Nanobody edits against a Microbulbifer DUF1330 protein

An aspartate projected from a helix at the site studied here, on a DUF1330 domain-containing protein from Microbulbifer. Binding was never measured: every structure and effect described came from a structure prediction model.

Target sequence: MIYLFMHAEVEDFNRWQEILTDFKPILNQMGATKTSIYQEIGSPNNITVIHEFPSKEKAEAFVNSSELHKARKKAGVIGAPRVWFTEKL

Starting nanobody: QVQLVESGGGLVQPGGSLRLSCVDSRSIVSKSSVNWYRQAPGKERELVAALLDVGIIYYADSVKGRFTISRDNAKNTVYLQMRDLKPEDTAVYYCNLRRSRNGEDSPWGQGTQVTVSS

Computed backbone of the complex, before any changes:
């Protein structure tokens, strides 16, 4: 199980959350098995997301997908998000 | 209560075309994200196409280049145009409206059967 971490600042959390919710069927079809969302206390527009994938290959395909790039722009993600792949110990 | 109504399915030869329609009398299609799923016998339901409210379009690899999702806001209807149909496209097709934040999944409609057979 690969855990894909993504951190970004967004222009508006509510808009970002709406678009993530709408994107979830696409995310699941690309292989995500679970998504966890964390909002920074005191900075509600600073968001960390953890997606679980069955393989690094699927997580990489998702990160590089045109659908995700379009979704980030529509969701008001500011700048380039920080993205990294992890394993659970 | 009335939910999503899918229509336009049928029996078609390989290489043929069908256009599926999705209508929900209670929802404004132009303000919703729309997903087309299919389920073949013995298989899990899979997403084949999506049209998000913000204009993002997705197609599954198995149908890319052959299927086109669109909406007609004047008729409050979403379409799935299927071309170059193959036997592996045989399934019941469902549409699903997804709206933001409140987290309620739209109930599934009855679907529309597509059968591709020589």
């Amino acid at each position: 199980m690969i855990y894909l971490f993504m951190h970004a600042e967004v222009e508006d959390f509510n808009r970002w959350q709406e678009i993530l919710t709408d994107f979830k069927p696409i995310l699941n079809q690309m292989g995500a098995t679970k998504t966890s969302i964390y909002q920074e206390i005191g900075s509600p527009n600073n968001i960390t997301v953890i997606h679980e994938f069955p393989s690094k290959e699927k997580a990489e395909a998702f990160v590089n997908s045109s659908e995700l790039h379009k979704a980030r722009k529509k969701a008001g993600v500011i700048g380039a998000p920080r993205v990294w792949f992890t394993e659970k110990l | 209560q009335v939910q999503l109504v899918e229509s336009g399915g049928g029996l078609v030869q390989p290489g043929g075309s069908l256009r599926l329609s999705c209508v929900d009398s209670r929802s404004i299609v132009s303000k919703s994200s729309v997903n087309w799923y299919r389920q073949a016998p013995g298989k899990e339901r899979e997403l084949v196409a999506a049209l998000l409210d913000v204009g993002i379009i997705y197609y599954a690899d198995s149908v890319k280049g052959r299927f086109t999702i669109s909406r007609d806001n004047a008729k409050n209807t979403v379409y799935l145009q299927m071309r170059d149909l193959k036997p592996e496209d045989t399934a019941v097709y469902y549409c699903n409206l997804r709206r933001s934040r409140n987290g309620e999944d739209s109930p599934w409609g009855q679907g529309t059967q597509v059968t591709v057979s020589s």

Numbering runs sequentially along each chain, without an antibody scheme. The aspartate was target Asp22, which shared a helical surface with acidic Glu18 and Glu67, nonpolar Ile19, Phe23, Pro25 and Ile26, and basic Lys70 and Lys74. The nanobody met this surface with all three CDR loops and framework Leu47. All edits were in the nanobody, and each mutant was compared with the parent, the best design up to that point.

Mutant 1. Ile28Ser and Ser33Gly both fell in CDR1. Ile28 had no lasting contact with the target, while Ser33 packed against and hydrogen-bonded to target Asp22. The mutant was expected to be a far weaker binder and was dropped. It could not be placed reliably on the target. Losing the serine hydroxyl was a plausible cause, though this pair did not separate the edits.

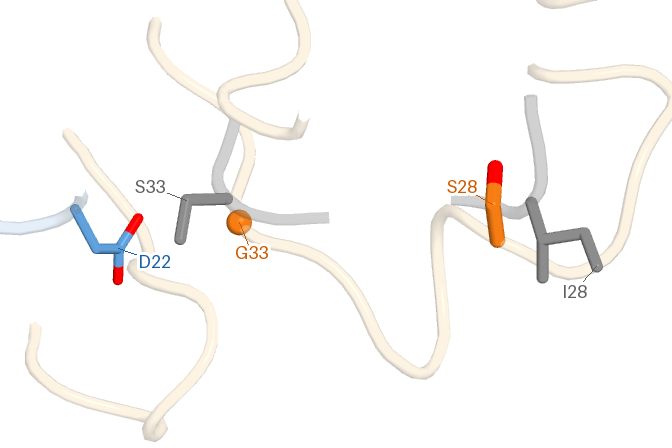
Ser33Gly and Ile28Ser are shown with target Asp22, with old side chains in gray, new ones in orange and target residues in blue. These views use one predicted model apiece and draw its polar contacts as dashes; the text follows the consensus of the predictions, so the two can differ.

Mutant 2. Tyr58Leu replaced a CDR2 ring that lay across target Ile26, Gln29, Met30 and Glu67, and Arg98Tyr replaced a CDR3 side chain resting on target Pro25. A much weaker binder was expected, so neither edit was kept. No dependable complex emerged. The pair removed both a polar ring and a positive charge from a partly acidic surface, and either loss could have mattered.

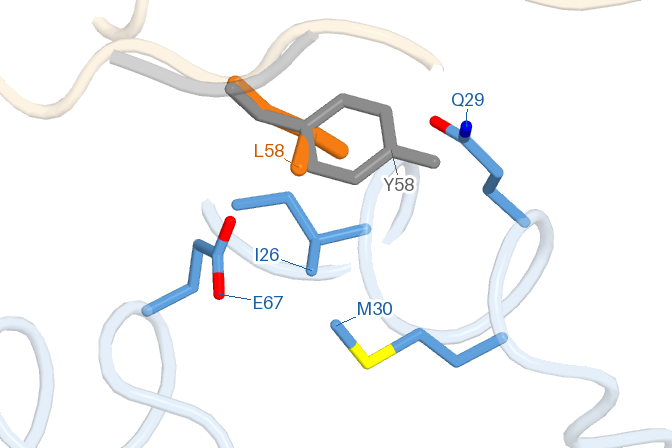
Tyr58Leu is shown with target Ile26, Gln29, Met30 and Glu67.

Mutant 3. Asp53Glu, Val54Phe and Tyr58Trp enlarged three CDR2 residues. Asp53 had grazed target Asp22, Val54 had packed on Ile19 and Lys74, and Tyr58 had covered the patch around Ile26. This mutant was expected to bind more weakly and was set aside. Glu53 made a backbone hydrogen bond to target Asp22 but brought like charges close together. Phe54 touched Glu18, Ile19 and Asp22 and bonded to Lys74 through its backbone, while Trp58 lost Met30. Nanobody Ser33 also stopped packing on Asp22. Repulsion or added bulk may have outweighed the new contacts.

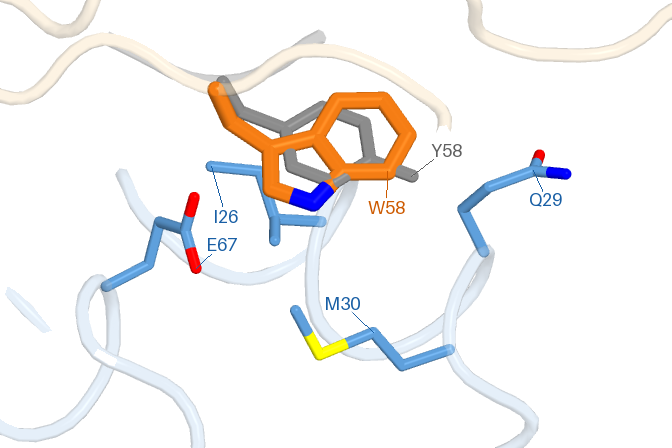
Tyr58Trp is shown beside target Ile26, Gln29, Met30 and Glu67.

Mutant 4. Ser33Gly, on its own, removed the side chain that hydrogen-bonded to target Asp22. The mutant was expected to be a far weaker binder, and the parent stayed. The model found no convincing placement. This edit alone was thus enough to account for mutant 1, probably through loss of the hydroxyl, although glycine may also have loosened the loop.

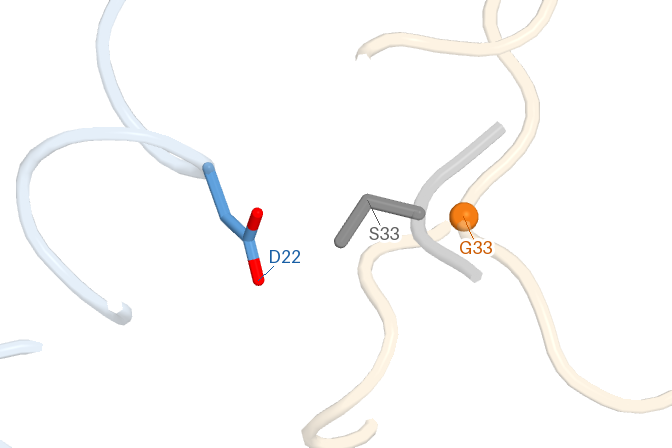
Ser33Gly is shown with target Asp22.

Mutant 5. Val54Ile lengthened the residue against target Ile19 and Lys74, and Arg99Asn shortened a CDR3 residue that only brushed target Thr21 and Asp22. Expected binding was about the same, and the parent was retained. Ile54 kept both partners and added a backbone hydrogen bond to Lys74, while Asn99 just reached Thr21. Nanobody Ile56 gained contact with target Glu67, but Ser33 lost its packing on Asp22. These small shifts may have cancelled out.

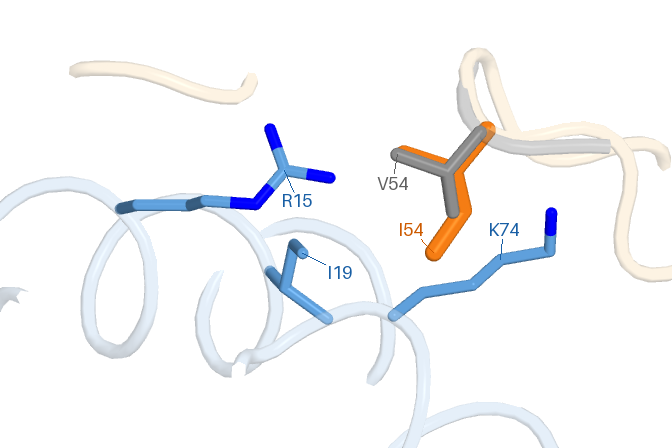
Val54Ile is shown with target Arg15, Ile19 and Lys74.

Mutant 6. Tyr58Ile was paired with Arg98Tyr, replacing the ring over target Ile26, Gln29, Met30 and Glu67 and the arginine on Pro25. Predicted binding fell steeply, and both edits were discarded. As with mutant 2, the docking was unreliable. Since both mutants carried Tyr98, neither showed whether an aliphatic residue at 58 was harmful in itself.

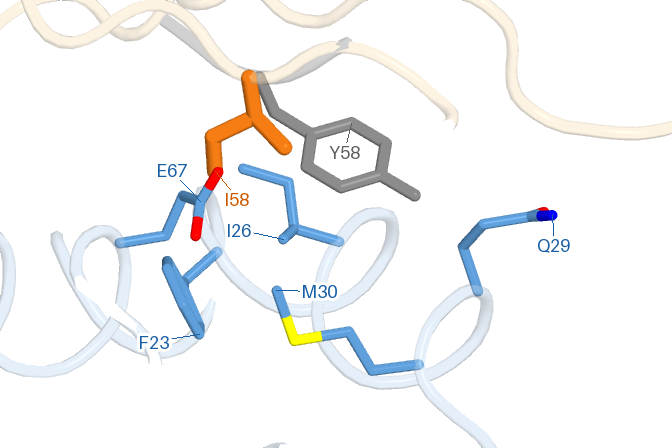
Tyr58Ile, laid onto the parent's pose, is shown with target Phe23, Ile26, Gln29, Met30 and Glu67.

Mutant 7. Ser33Lys and Arg98Ala changed the nanobody residues touching target Asp22 and Pro25, respectively. The result was expected to be a much weaker binder and was not kept. No trustworthy binding mode was found. Lysine could in principle pair with Asp22, but it may have been too long for a serine's place, and alanine removed a positive charge at the same time.

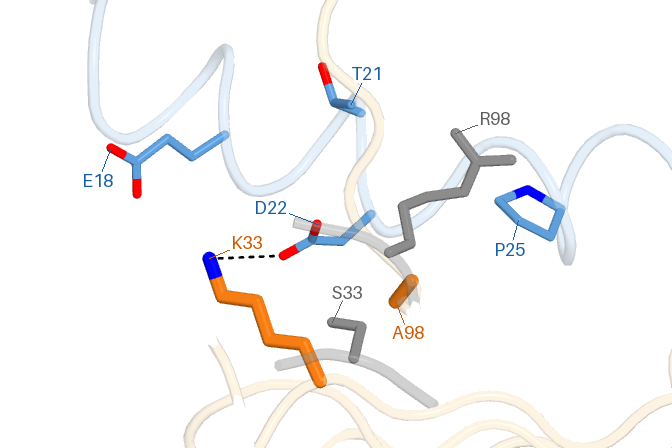
Arg98Ala and Ser33Lys are shown with target Glu18, Thr21, Asp22 and Pro25.

Mutant 8. Ile28Ser, Asp53Lys and Ile56Val came together. Ile28 had no steady partner, Asp53 skimmed target Asp22, and Ile56 in CDR2 packed on target Lys70, Ala71 and Lys74. This mutant was expected to be a stronger binder and became the parent, with all three edits. Ser28 remained out of contact, Lys53 still only skimmed Asp22, and Val56 lost Lys74. The contacts did not explain the gain. Reversing a negative charge near Asp22 may have helped, but that edit was not isolated.

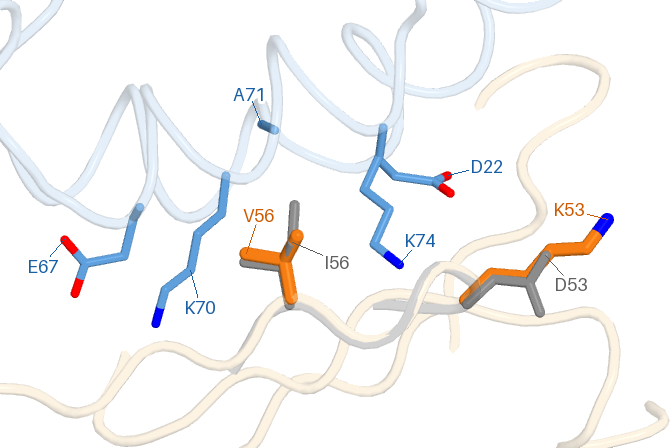
Ile56Val and Asp53Lys are shown with target Asp22, Glu67, Lys70, Ala71 and Lys74.

Mutant 9. Ser33Arg replaced the hydrogen-bond partner of target Asp22, and Val56Tyr replaced the valine against target Lys70 and Ala71. A far weaker binder was expected, leaving the parent in place. The model could not settle on a complex. Both new side chains were much larger, so crowding at either position was possible.

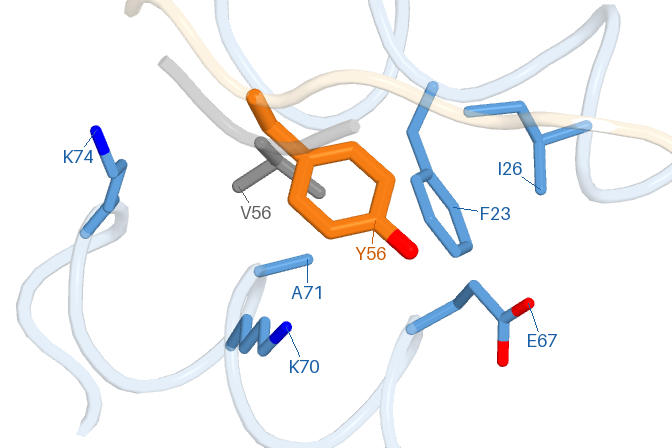
Val56Tyr is shown with target Phe23, Ile26, Glu67, Lys70, Ala71 and Lys74.

Mutant 10. Asn35His altered a CDR1 residue packed on target Pro25, and Arg99Lys altered one in faint contact with target Asp22. The mutant was expected to be a weaker binder and was dropped. His35 kept Pro25 and hydrogen-bonded to the Asp22 backbone, while Lys99 had no steady contact. However, the parent's hydrogen bonds from Arg98 to the target Thr21 backbone and from Ser100 to Asp22 disappeared, suggesting that one or both edits had displaced CDR3.

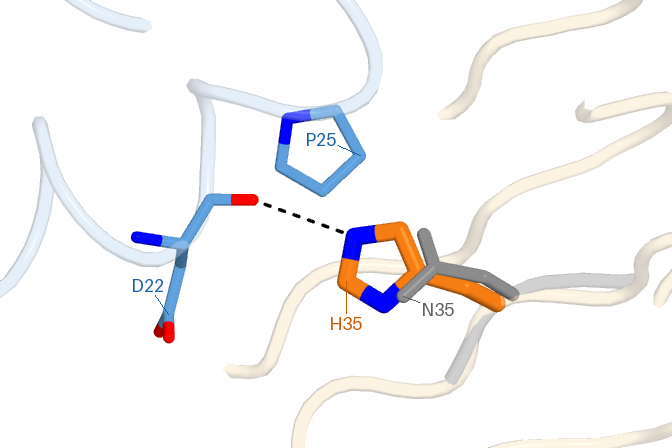
Asn35His is shown with target Asp22 and Pro25.

Mutant 11. Tyr58His changed only the ring lying over target Ile26, Gln29, Met30 and Glu67. It gave what was expected to be a stronger binder, and His58 was carried forward. The histidine gave up Met30 but still packed on Ile26 and Glu67, and it hydrogen-bonded to Gln29 and Glu67. Nanobody Arg98 also gained packing on target Thr21. A compact ring with polar nitrogens apparently suited this patch, covering its nonpolar part while engaging its polar rim.

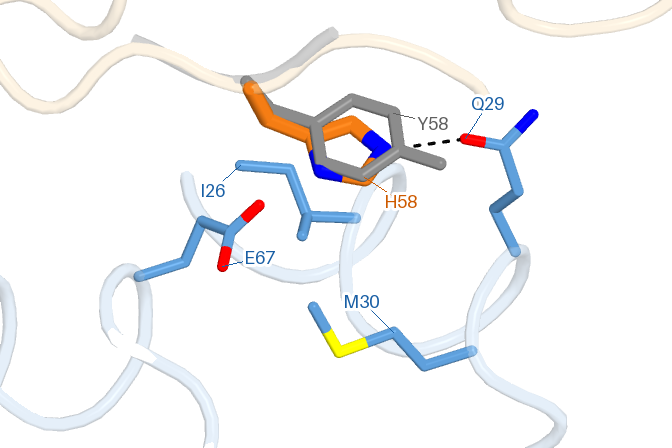
Tyr58His is shown among target Ile26, Gln29, Met30 and Glu67.

Mutant 12. Ile57Thr changed a CDR2 residue that scarcely reached target Glu67, and Arg99Asn changed one that by then had no steady partner. A stronger binder was expected, and both edits passed into the parent. Thr57 grazed Glu67 and Asn99 grazed Thr21. Nanobody Lys53 gained a salt bridge to target Glu18 and a backbone hydrogen bond to Asp22, while Leu52 left target Phe23 and Ile26 and Val56 left Glu67. The benefit was probably indirect, through a shift of CDR2, and could not be assigned to either edit.

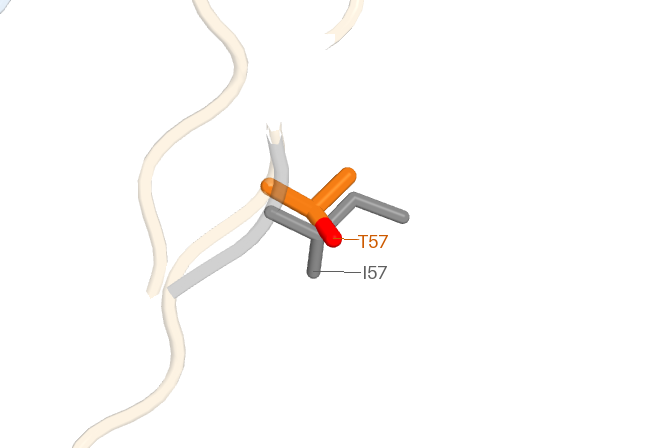
Ile57Thr is shown with no target residue close enough to be drawn.

Mutant 13. Ser33Glu and Ser100Arg replaced two serines that hydrogen-bonded to target Asp22, with Ser100 in CDR3 also packing on Glu18. This mutant was expected to bind far more weakly and was discarded. Its position on the target was uncertain. Glutamate would have put a longer, negative side chain beside Asp22, although the arginine may have contributed too.

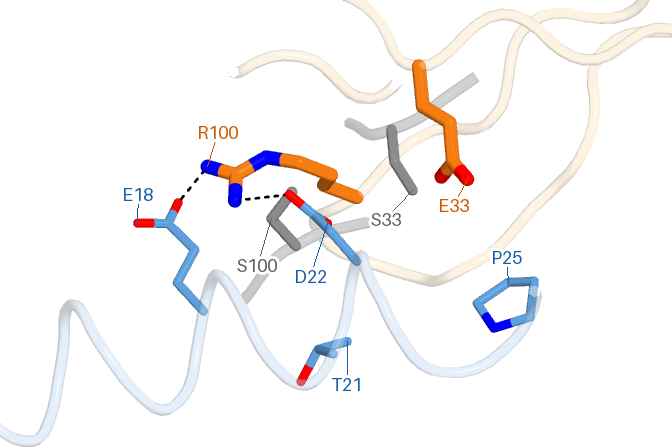
Ser100Arg and Ser33Glu are shown with target Glu18, Thr21, Asp22 and Pro25.

Mutant 14. Arg98Glu reversed the charge of a residue that packed on target Pro25 and hydrogen-bonded to the Thr21 backbone. The mutant was expected to be a much weaker binder, so Arg98 stayed. Glu98 made no lasting contact. Nanobody Lys53 lost its backbone bond to target Asp22, while Leu52 returned to Phe23 and Ile26. A carboxylate cannot donate the bond that arginine made, and it was probably repelled by nearby Asp22.

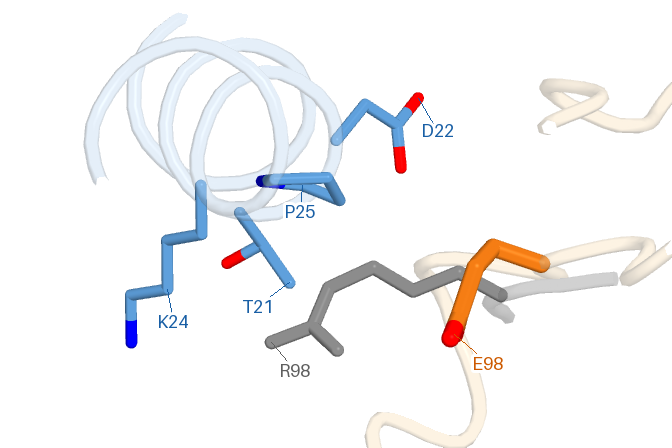
Arg98Glu is shown with target Thr21, Asp22, Lys24 and Pro25.

Mutant 15. Thr57Ala trimmed a residue at the margin of target Glu67, and Arg98Lys replaced the arginine on target Thr21 and Pro25. The mutant was expected to be about as strong a binder as the parent, which was kept. Ala57 remained marginal, and Lys98 packed on Thr21 and Pro25 without the hydrogen bond. Length and positive charge at 98 therefore seemed to matter more than that particular bond.

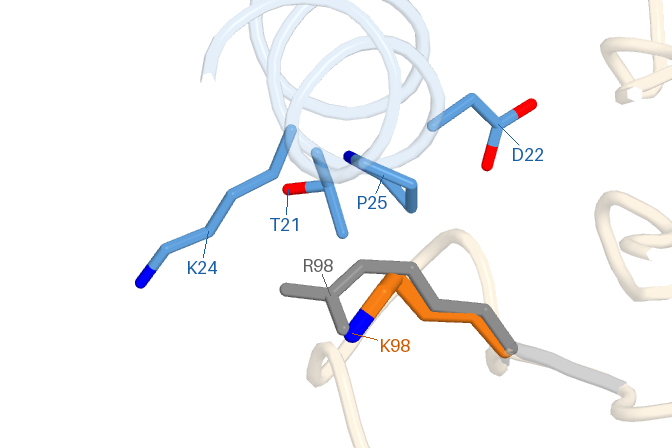
Arg98Lys is shown with target Thr21, Asp22, Lys24 and Pro25.

Mutant 16. Val56Tyr, this time alone, replaced the valine packed on target Lys70. A weaker binder was expected, and the edit was not adopted. Tyr56 kept Lys70 and reached target Phe23, and nanobody Leu47 gained packing on Ile26, but His58 lost its hydrogen bond to Glu67. The large ring may have gained its contact at its neighbor's expense.

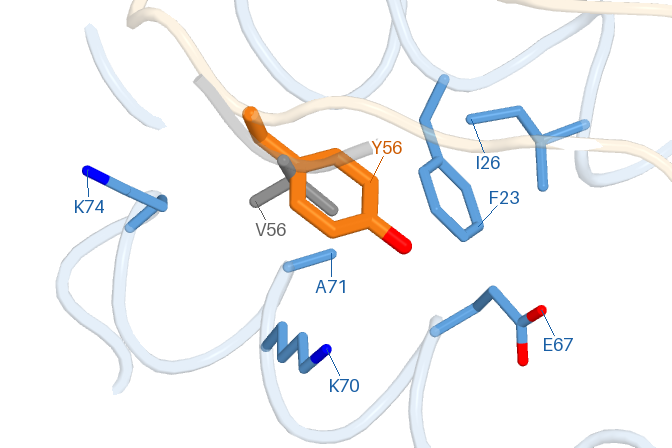
Val56Tyr is shown near target Phe23, Ile26, Glu67, Lys70, Ala71 and Lys74.

Mutant 17. Ser100Arg replaced the serine that packed on target Glu18 and hydrogen-bonded to Asp22. This too was expected to be a weaker binder and was dropped. Arg100 formed a salt bridge with Glu18 but made no bond to Asp22. Nanobody Lys53 also lost its backbone bond to Asp22, while Leu52 and Val56 regained their earlier packing. Target Glu18 had already been paired with Lys53 and Arg101, so another salt bridge probably could not repay the losses at Asp22.

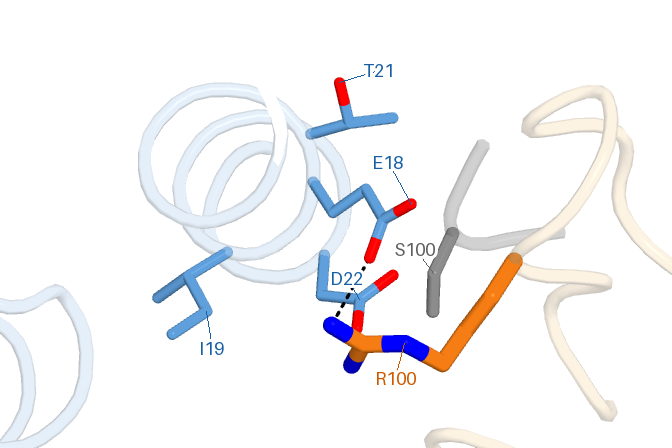
Ser100Arg is shown with target Glu18, Ile19, Thr21 and Asp22.

Mutant 18. Ser33Lys and Leu52Val changed two residues packed against target Asp22, the serine also hydrogen-bonding to it. Expected binding dropped sharply, and the parent stood. No credible complex was obtained. That matched every other mutant lacking Ser33, so little could be concluded about Val52.

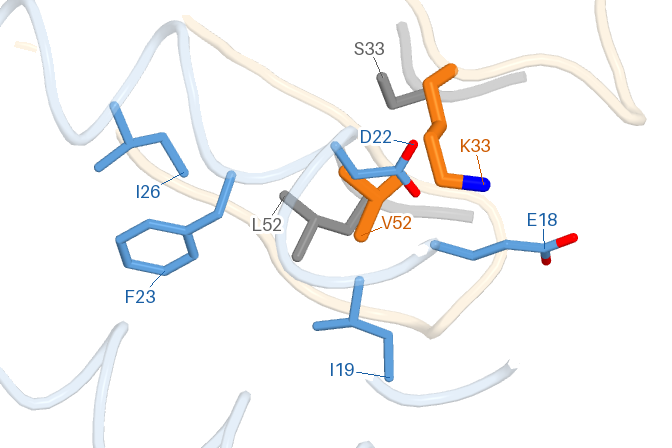
Leu52Val and Ser33Lys, laid onto the parent's pose, are shown with target Glu18, Ile19, Asp22, Phe23 and Ile26.

Mutant 19. Asn35Ala, Arg98Ser and Arg101His were combined. Asn35 had touched target Pro25, Arg98 had engaged Thr21 and Pro25, and Arg101 in CDR3 had formed a salt bridge with Glu18. The mutant was expected to be a weaker binder and was not kept. Ala35 lost contact, Ser98 kept Pro25 and bonded to the Asp22 backbone, and His101 traded Glu18 for Pro25. Nanobody Lys53 and Ser100 lost their hydrogen bonds to Asp22, and Ser100 left Glu18, although Leu52 and Val56 packed more widely. A looser grip on the acidic patch was the likely reason, with no single edit isolated.

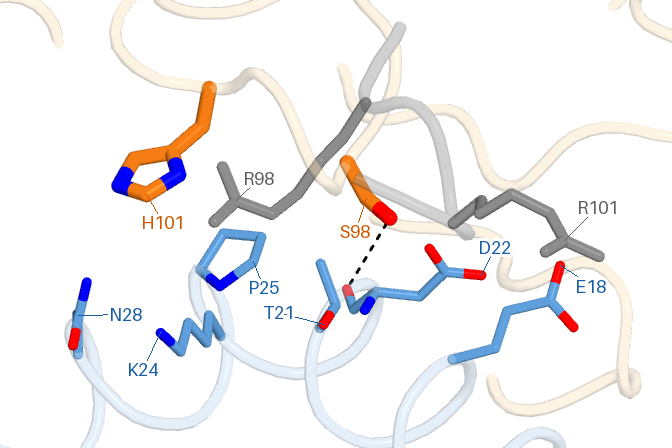
Arg98Ser and Arg101His are shown with target Glu18, Thr21, Asp22, Lys24, Pro25 and Asn28.

The best design overall was mutant 12, which carried Ile28Ser, Asp53Lys, Ile56Val, Ile57Thr, Tyr58His and Arg99Asn. Its interface was modelled with confidence, and it was expected to be a far stronger binder than the starting nanobody.

Final nanobody: QVQLVESGGGLVQPGGSLRLSCVDSRSSVSKSSVNWYRQAPGKERELVAALLKVGVTHYADSVKGRFTISRDNAKNTVYLQMRDLKPEDTAVYYCNLRNSRNGEDSPWGQGTQVTVSS

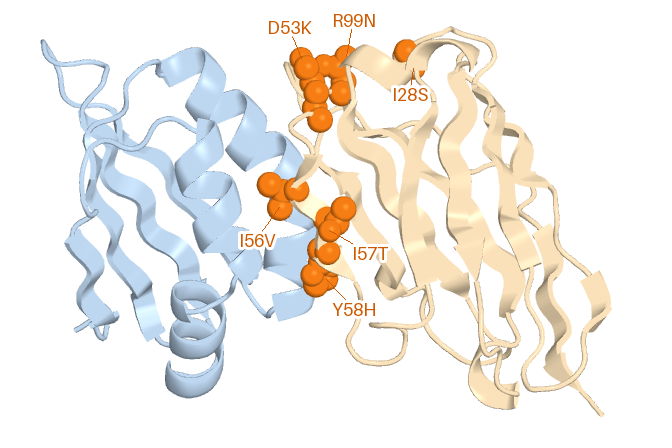
The whole final complex is shown with the target in pale blue, the nanobody in pale orange and the side chains that differ from the start as orange spheres.

For this target, the predictions favored small hydrogen-bond donors around Asp22, namely nanobody Ser33 and Ser100. They also favored positive side chains around that acidic patch: Lys53 and Arg101 toward target Glu18, and arginine or lysine at 98 over target Thr21 and Pro25. At 58, histidine was preferred, packing on target Ile26 while bonding to Gln29 and Glu67. Small or medium aliphatic residues suited the remaining contacts, with valine or isoleucine at 54 against target Ile19 and Lys74, and valine at 56 against Lys70. Nanobody Asn35, Leu47, Ala50 and Leu52 completed the interface, but were never varied alone.

The predictions argued against replacing Ser33, placing an acid at 98, tyrosine at 56 or arginine at 100. Extra nonpolar packing or an added salt bridge did not make up for losing hydrogen bonds to target Asp22.